Changing a nanobody against a Methyloceanibacter PepSY domain protein

The target was a PepSY domain-containing protein from Methyloceanibacter, possibly just one domain of it: MRILITAFALMFAMTTASFATDEALTEEQVEGVQTAIKAMGCTVEDTDIEMEKSGYEAEDVVCEDDVQYDVYLDKDFKVTNKVKED

The starting binder was a 125-residue nanobody: QVQLQESGGGTVQPGGSLKLSCSAAPEPGYEIHKMGWFRQAPGQEREFVAGIKWKNGKTYYADSVKGRFTISRDNAMNAVYLQMNSVKAEDTAVYYCAARLVDERRRRVLQNAYWGQGTQVTVSS

The predicted pose of the binder on its target:
Amino acid sequence: MRILITAFALMFAMTTASFATDEALTEEQVEGVQTAIKAMGCTVEDTDIEMEKSGYEAEDVVCEDDVQYDVYLDKDFKVTNKVKED
Amino acid sequence: QVQLQESGGGTVQPGGSLKLSCSAAPEPGYEIHKMGWFRQAPGQEREFVAGIKWKNGKTYYADSVKGRFTISRDNAMNAVYLQMNSVKAEDTAVYYCAARLVDERRRRVLQNAYWGQGTQVTVSS
């Protein structure tokens, strides 16, 4: 006597239970960047944090000199570059 | 999460002018974070041309186009424009509209950029 349905039902459950849903940065990603920016003595808005191929970019970062910077971070939230905006 | 439609490409003589347009139709729950233009000539990497941040309207230009191209927007129409003046042969490329979105509820930028299909600009005598 064969069990004909078990593998078939499992295959449908795996395909139907999975959604490609959340493309926004995660809370962990935003918090990681925010922590690094704060450690520089600067501030940035959550909506100014973007994911890039090699890590993150924080745009319009404001430091104590009232100058805005673009700050680049790697995937471990280490600052790799700081570029003054005009 | 957004439909982008470019228009306005074509052939223009050196020293001439051309205006590109891109309209965005974000799905409910998403807002435009920034929009801009990139270009790609045959055998070259896609390069940044100009961009505008939606929150504050600040504009950004590649050095190669600064003083010749002007980016502008229409907030109500979710549209961005590229006024190309004093065009040169090296401006010949496919021009792509690009956008980044923010998730309204989460207040976080989406991880992906979105691209239009491109519009050809050809500068020739």
């Amino acid at each position: 006597m064969r069990i004909l349905i078990t593998a078939f039902a499992l295959m449908f459950a795996m395909t139907t239970a999975s959604f490609a849903t959340d493309e926004a940065l995660t809370e962990e990603q935003v918090e990681g960047v925010q922590t690094a920016i704060k450690a520089m003595g600067c501030t940035v808005e959550d909506t100014d944090i973007e994911m890039e191929k090699s890590g993150y970019e924080a745009e319009d970062v404001v430091c104590e000199d009232d100058v805005q910077y673009d700050v680049y971070l790697d995937k471990d939230f280490k600052v790799t570059n700081k570029v003054k905006e005009d | 999460q957004v439909q982008l439609q470019e228009s306005g490409g074509g052939t223009v003589q050196p020293g001439g002018s051309l205006k590109l347009s891109c309209s965005a139709a974000p799905e409910p729950g998403y807002e435009i974070h920034k929009m801009g233009w990139f270009r790609q000539a045959p055998g070259q990497e896609r390069e940044f041309v100009a961009g505008i941040k939606w929150k504050n309207g600040k504009t950004y230009y590649a050095d190669s186009v600064k003083g010749r191209f002007t980016i502008s927007r229409d907030n109500a129409m979710n549209a961005v424009y590229l006024q190309m003046n004093s065009v040169k042969a090296e401006d010949t490329a496919v021009y792509y509209c690009a956008a980044r979105l923010v998730d309204e509820r989460r207040r976080r930028v989406l991880q992906n950029a979105y691209w239009g299909q491109g519009t050809q600009v050809t500068v020739s005598s």

The site included an acidic patch around the target's Asp48, Glu50, Glu59 and Asp60, faced by binder lysines, and the stretch from Glu23 to Val30, where CDR3 lay. Numbering runs sequentially along each chain, without an antibody scheme. All structures and binding outcomes here were computed, not measured.

In round 1, introducing R106P and R108E into the starting design lowered predicted binding. The binder's Arg106 had only grazed target Ala24, but Arg108 had hydrogen-bonded to the Leu25 backbone and lain against Glu27. The variant had no reliable pose; glutamate may have been repelled, or proline may have distorted the loop.

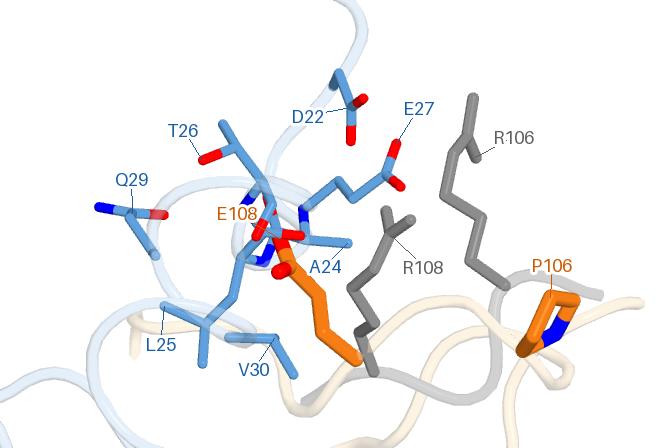
R108E and R106P overlaid on the earlier pose near target Ala24, Leu25 and Glu27, with old side chains gray, new ones orange and target residues blue. Each close-up shows one of several predicted models, with close polar atoms joined by dashes; the text follows the consensus of the predictions, so the two can differ.

Round 2, Y60Q with R106L, far outperformed the start in the prediction and became the current lead. Binder Tyr60 had skimmed target Asp60, whereas the flexible, polar glutamine hydrogen-bonded to Asp70. Leu106 still only brushed Ala24, and binder Asn56 gained a hydrogen bond to Asp60. The new bonds may explain the gain, though neither change was isolated.

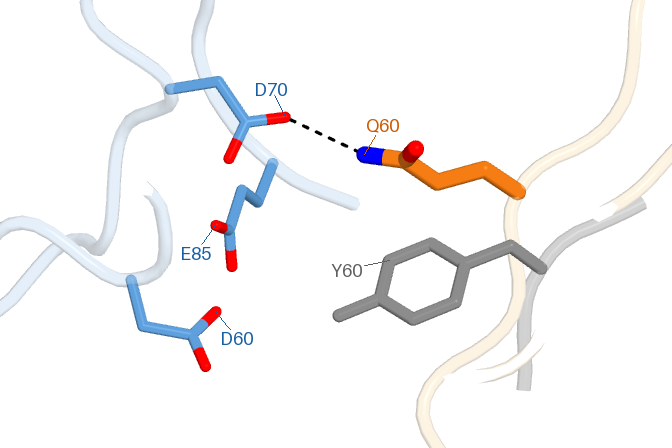
Y60Q beside target Asp60, Asp70 and Glu85.

In round 3's K55R and R108H variant, the modelled interaction was greatly weakened. Binder Lys55 had formed salt bridges with target Glu45 and Asp48. No dependable pose emerged, but since arginine keeps that charge, the shorter, mostly neutral His108 seemed the likelier problem.

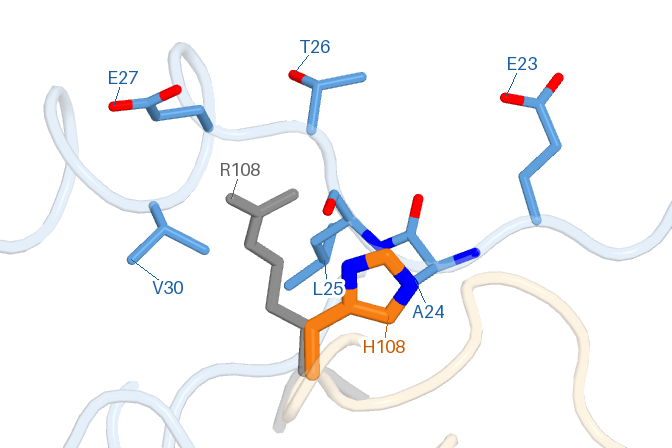
R108H overlaid on the earlier pose near target Leu25, Glu27 and Val30.

For this binder, round 4's R108I and L110Y badly hindered predicted binding. Binder Leu110 had rested against target Asp22, Glu23 and Ala24. The pose became uncertain, perhaps because tyrosine crowded that stretch or isoleucine lacked arginine's polar tip.

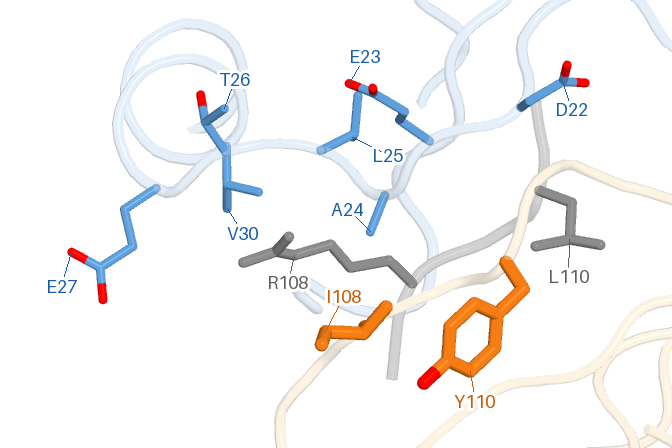
R108I and L110Y along target Asp22 to Glu27.

When R108L and Q111R entered the current lead in round 5, predicted binding fell sharply. Binder Gln111 had paired backbones with target Glu23 and hydrogen-bonded to Ala24's backbone and Gln29. The variant could not be placed reliably, and an added arginine apparently did not compensate for the one removed.

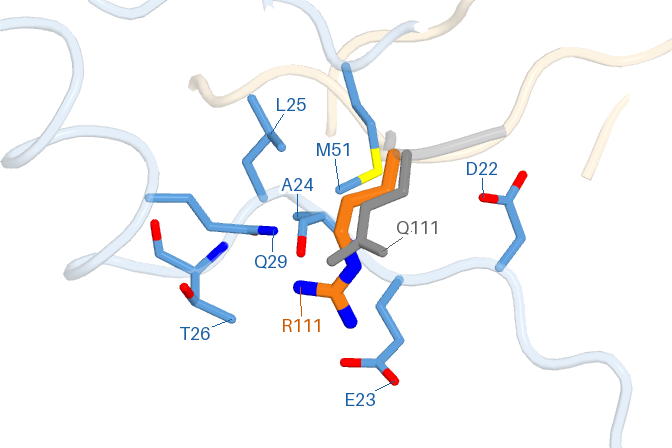
Q111R overlaid on the earlier pose near target Glu23, Ala24 and Gln29.

Round 6, K34A with N112Y, fell far short of the current lead in the model. Binder Lys34 had bridged target Glu50 and Glu59, while Asn112 had rested on Asp22. Alanine cannot make salt bridges, which may be why no clear pose remained.

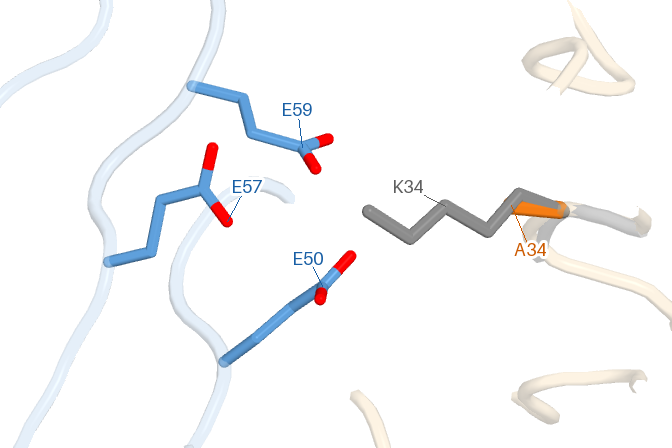
K34A overlaid on the earlier pose near target Glu50 and Glu59.

With K34R and Y114R in round 7, the computed interaction was much weaker, and the pose unresolved. Position 34 kept its charge, so arginine's broader tip may have fitted poorly, or the binder may have missed Tyr114's hydrogen bond to target Asp22.

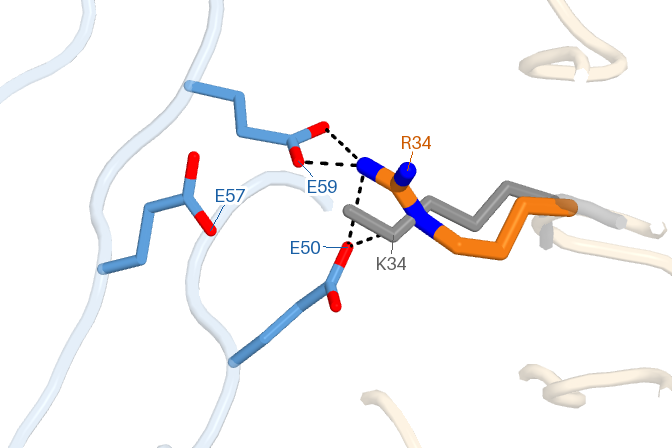
K34R beside target Glu50, Glu57 and Glu59.

Round 8's K53N and Q111Y severely hurt predicted binding. Binder Lys53 had formed salt bridges with target Asp48, Glu59 and Asp60; asparagine hardly reached Glu59. Tyr111 kept the Glu23 backbone pairing but lost the Ala24 hydrogen bond, and the pose shifted. The missing charge was a plausible cause.

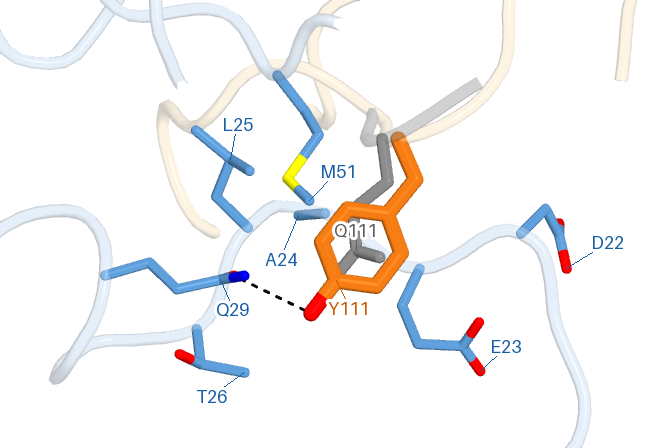
Q111Y among target Glu23, Ala24, Leu25 and Met51.

When round 9 introduced R100S and L110M, predicted binding improved, and this became the current lead. Binder Arg100 gave up a salt bridge to target Glu50 and a hydrogen bond to Met51's backbone, with serine making no lasting contact. Met110 stayed against Glu23 and Ala24. The pose shifted, and binder Asn112 gained a hydrogen bond to Thr21's backbone, so a better overall seating may have outweighed the losses.

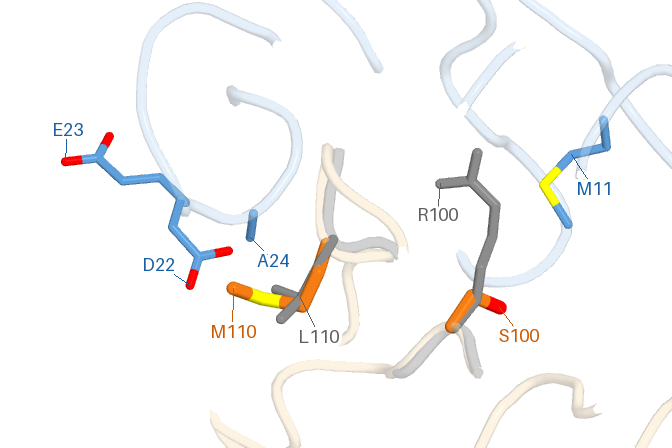
L110M and R100S near target Met11, Glu23 and Ala24, with the old binder overlaid on the new pose.

Round 10, K34N with R107G, underperformed the current lead in the prediction. Binder Asn34 still touched target Phe12, but offered only a hydrogen bond to Glu50 in place of lysine's salt bridges. Gly107 largely gave up arginine's packing on Thr47, and binder Lys53 lost its bridge to Asp48. New contacts from Lys55 and Gln60 apparently did not compensate.

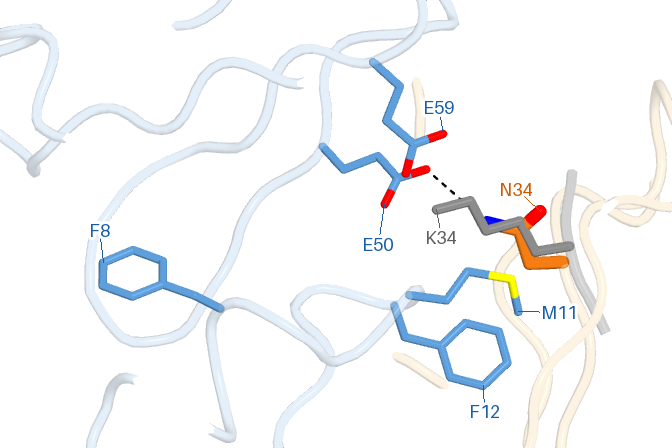
K34N beside target Phe12, Glu50 and Glu59.

In round 11's K34D and R108V variant, the expected interaction was far weaker, with no trustworthy pose. Aspartate would have brought negative charge toward target Glu50 and Glu59, while valine lacked Arg108's reach.

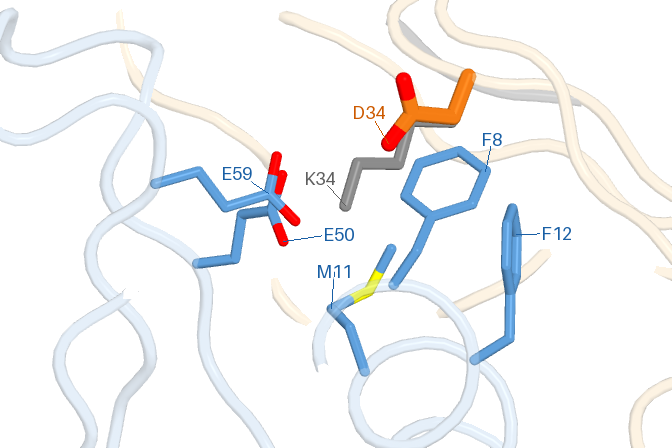
K34D overlaid on the earlier pose near target Phe12, Glu50 and Glu59.

Round 12's V102N and V109I greatly hindered modelled binding. Both binder valines had packed against target Thr47, and Val109 had also paired backbones with Leu25. The pose was uncertain, suggesting that this spot disliked either added polarity or added bulk.

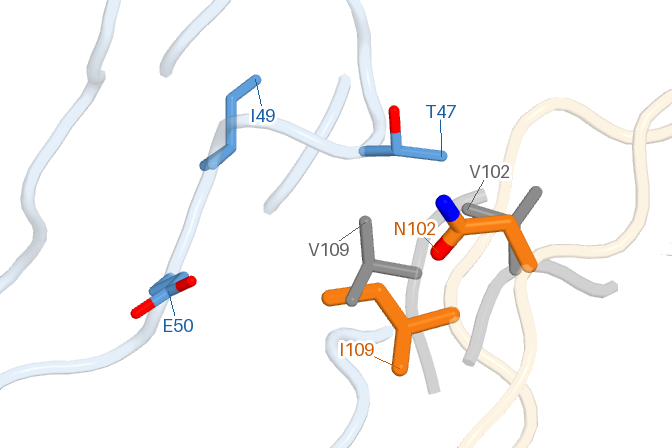
V109I and V102N near target Thr47, Ile49 and Glu50.

When K34M and V109L were introduced in round 13, predicted binding dropped steeply, leaving no convincing pose. Methionine approximates lysine's shape without the charge that suited target Glu50 and Glu59, and leucine may have crowded Thr47.

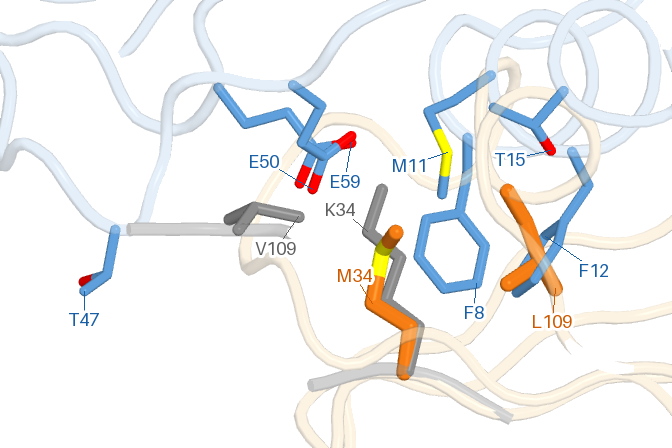
V109L and K34M overlaid on the earlier pose near target Thr47, Glu50 and Glu59.

Round 14, K58S with R108D, trailed the current lead badly in the model. Binder Lys58 had bridged target Asp60 and Glu85, and Asp108 would have sat near Glu27. Both changes made the binder less positive against an acidic surface, possibly explaining the unresolved pose.

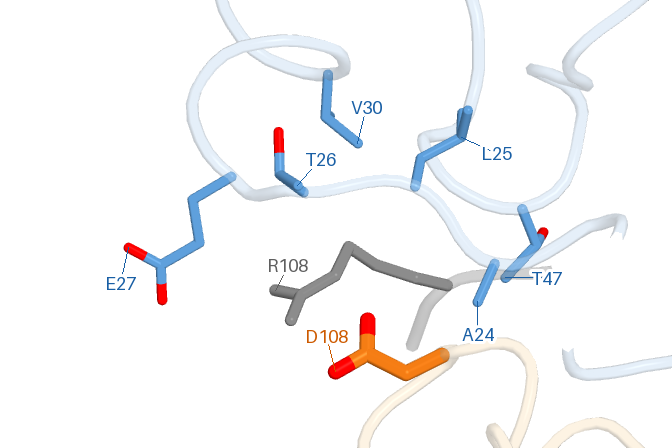
R108D near target Leu25, Glu27 and Val30.

In round 15's S100T and N112R variant, the predicted interaction was strengthened, making it the current lead. Unlike serine, binder Thr100 packed against target Phe12, perhaps through its extra methyl group. Arg112 exchanged asparagine's hydrogen bonds to the Phe19 and Thr21 backbones for packing along Ala20, Thr21 and Asp22, where positive charge may have helped. Binder Gln111 also gained a hydrogen bond to Thr21.

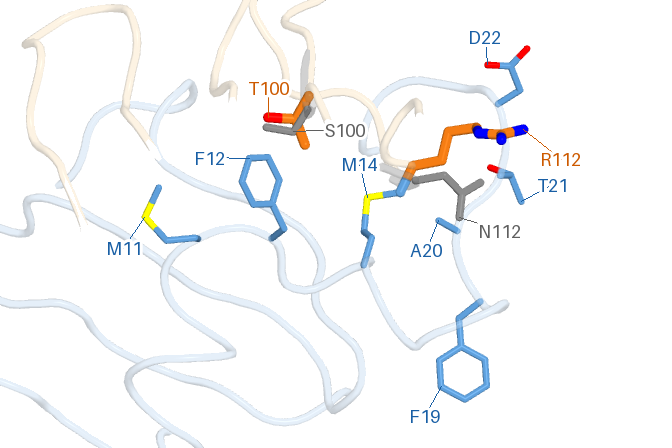
N112R and S100T near target Phe12, Ala20, Thr21 and Asp22.

Round 16's R107Y and A113M hindered predicted binding. Binder Tyr107 packed on target Thr47 as arginine had, and Met113 reached Phe12 where alanine had only grazed Met14. These contacts did not explain the decline, although charge was lost near Glu45 and Asp46.

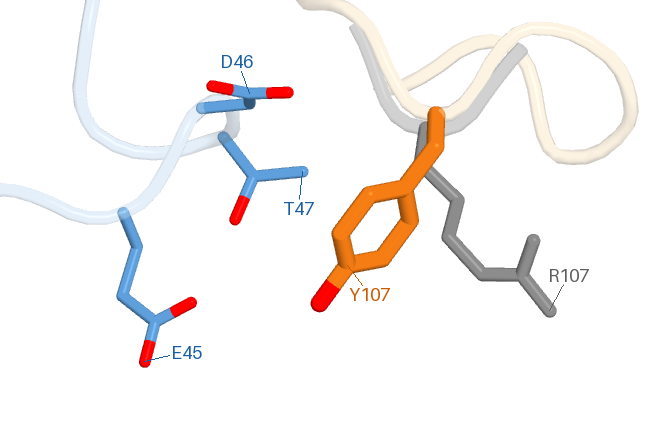
R107Y beside target Glu45, Asp46 and Thr47.

When round 17 introduced M110W and Y114A, computed binding declined heavily. Binder Trp110 covered the same target residues as methionine, but Ala114 lost tyrosine's hydrogen bond to Asp22. Binder Gln111 also lost hydrogen bonds to Thr21 and Ala24's backbone, suggesting a loosened CDR3.

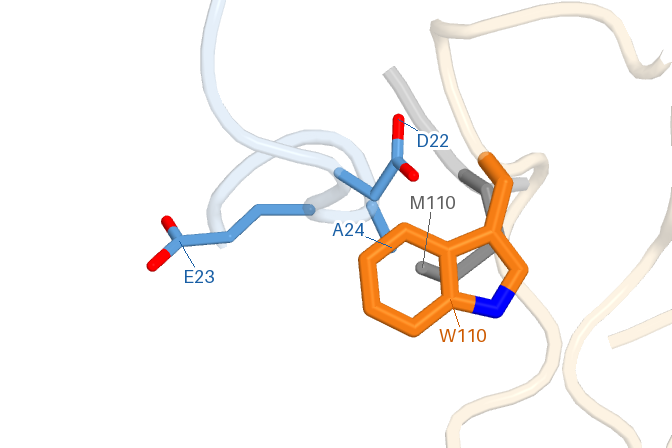
M110W against target Asp22, Glu23 and Ala24.

Round 18, R108L with Y114A, ranked far below the current lead in the prediction. Binder Leu108 touched target Val30 and Asp46 but lost the Leu25 hydrogen bond and the packing on Thr26 and Glu27. The Tyr114 and Gln111 bonds to Asp22 and Thr21 vanished again, so both changes were suspect.

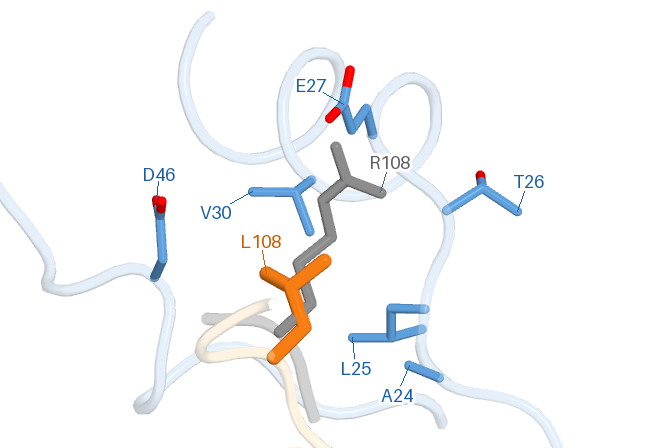
R108L near target Leu25, Val30 and Asp46.

In round 19's K34V and R107L variant, the modelled interaction was greatly weakened. Binder Val34 touched only target Phe8, giving up lysine's salt bridges, its hydrogen bond to Met11's backbone and its packing on Met11 and Phe12. Leu107 scarcely met Asp46 and Thr47. Shorter, neutral side chains seemed poorly suited here.

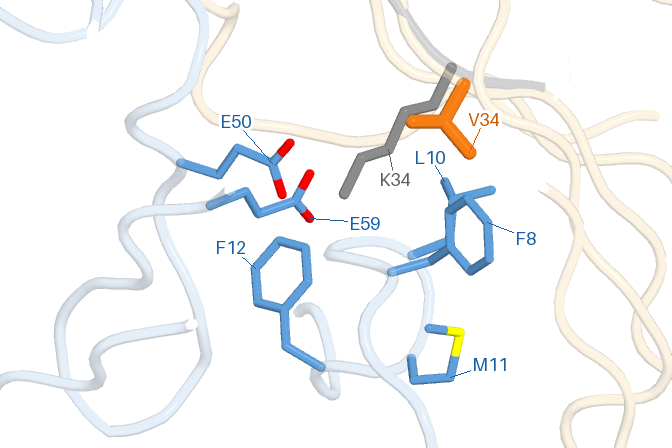
K34V near target Phe8, Phe12, Glu50 and Glu59.

The best design overall came from round 15 and carried Y60Q, R100T, R106L, L110M and N112R. It had a confidently modelled interface and was predicted to bind far better than the start: QVQLQESGGGTVQPGGSLKLSCSAAPEPGYEIHKMGWFRQAPGQEREFVAGIKWKNGKTQYADSVKGRFTISRDNAMNAVYLQMNSVKAEDTAVYYCAATLVDERLRRVMQRAYWGQGTQVTVSS

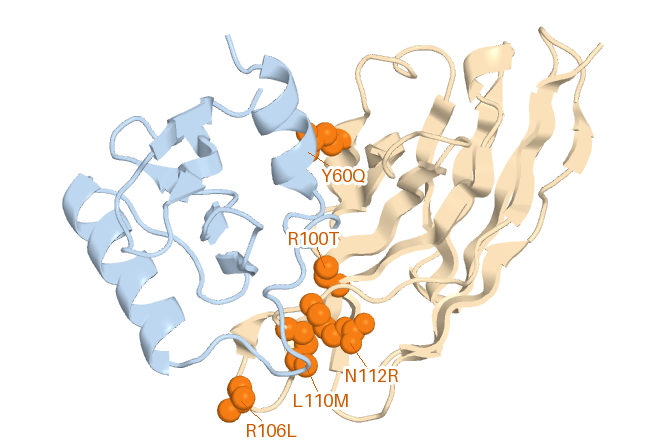
The final complex, with the target pale blue, the binder pale orange and side chains differing from the start as orange spheres.

The predictions favored binder lysines facing the acidic patch: Lys34 at target Glu50 and Glu59, Lys53 at Asp48, Glu59 and Asp60, Lys55 at Asp48, and Lys58 at Asp60 and Glu85. In CDR3 they favored Arg108's long, polar side chain at the Leu25 backbone, compact Val102 and Val109 with Arg107 against Thr47, and hydrogen bonds from Gln111 and Tyr114 to the stretch from Thr21 to Ala24. Binder Gln60 and Thr100 added packing on the target's hydrophobic Leu10, Met11 and Phe12, while Met110 and Arg112 lay along Ala20 to Ala24.

Changes came in pairs, so individual effects remained inferences. Still, the predictions argued against replacing Lys34, Arg107, Arg108, Gln111 or Tyr114, enlarging Val109, or bringing acidic side chains to this surface. They did not favor positive charge everywhere, since designs improved while losing arginines at 100 and 106.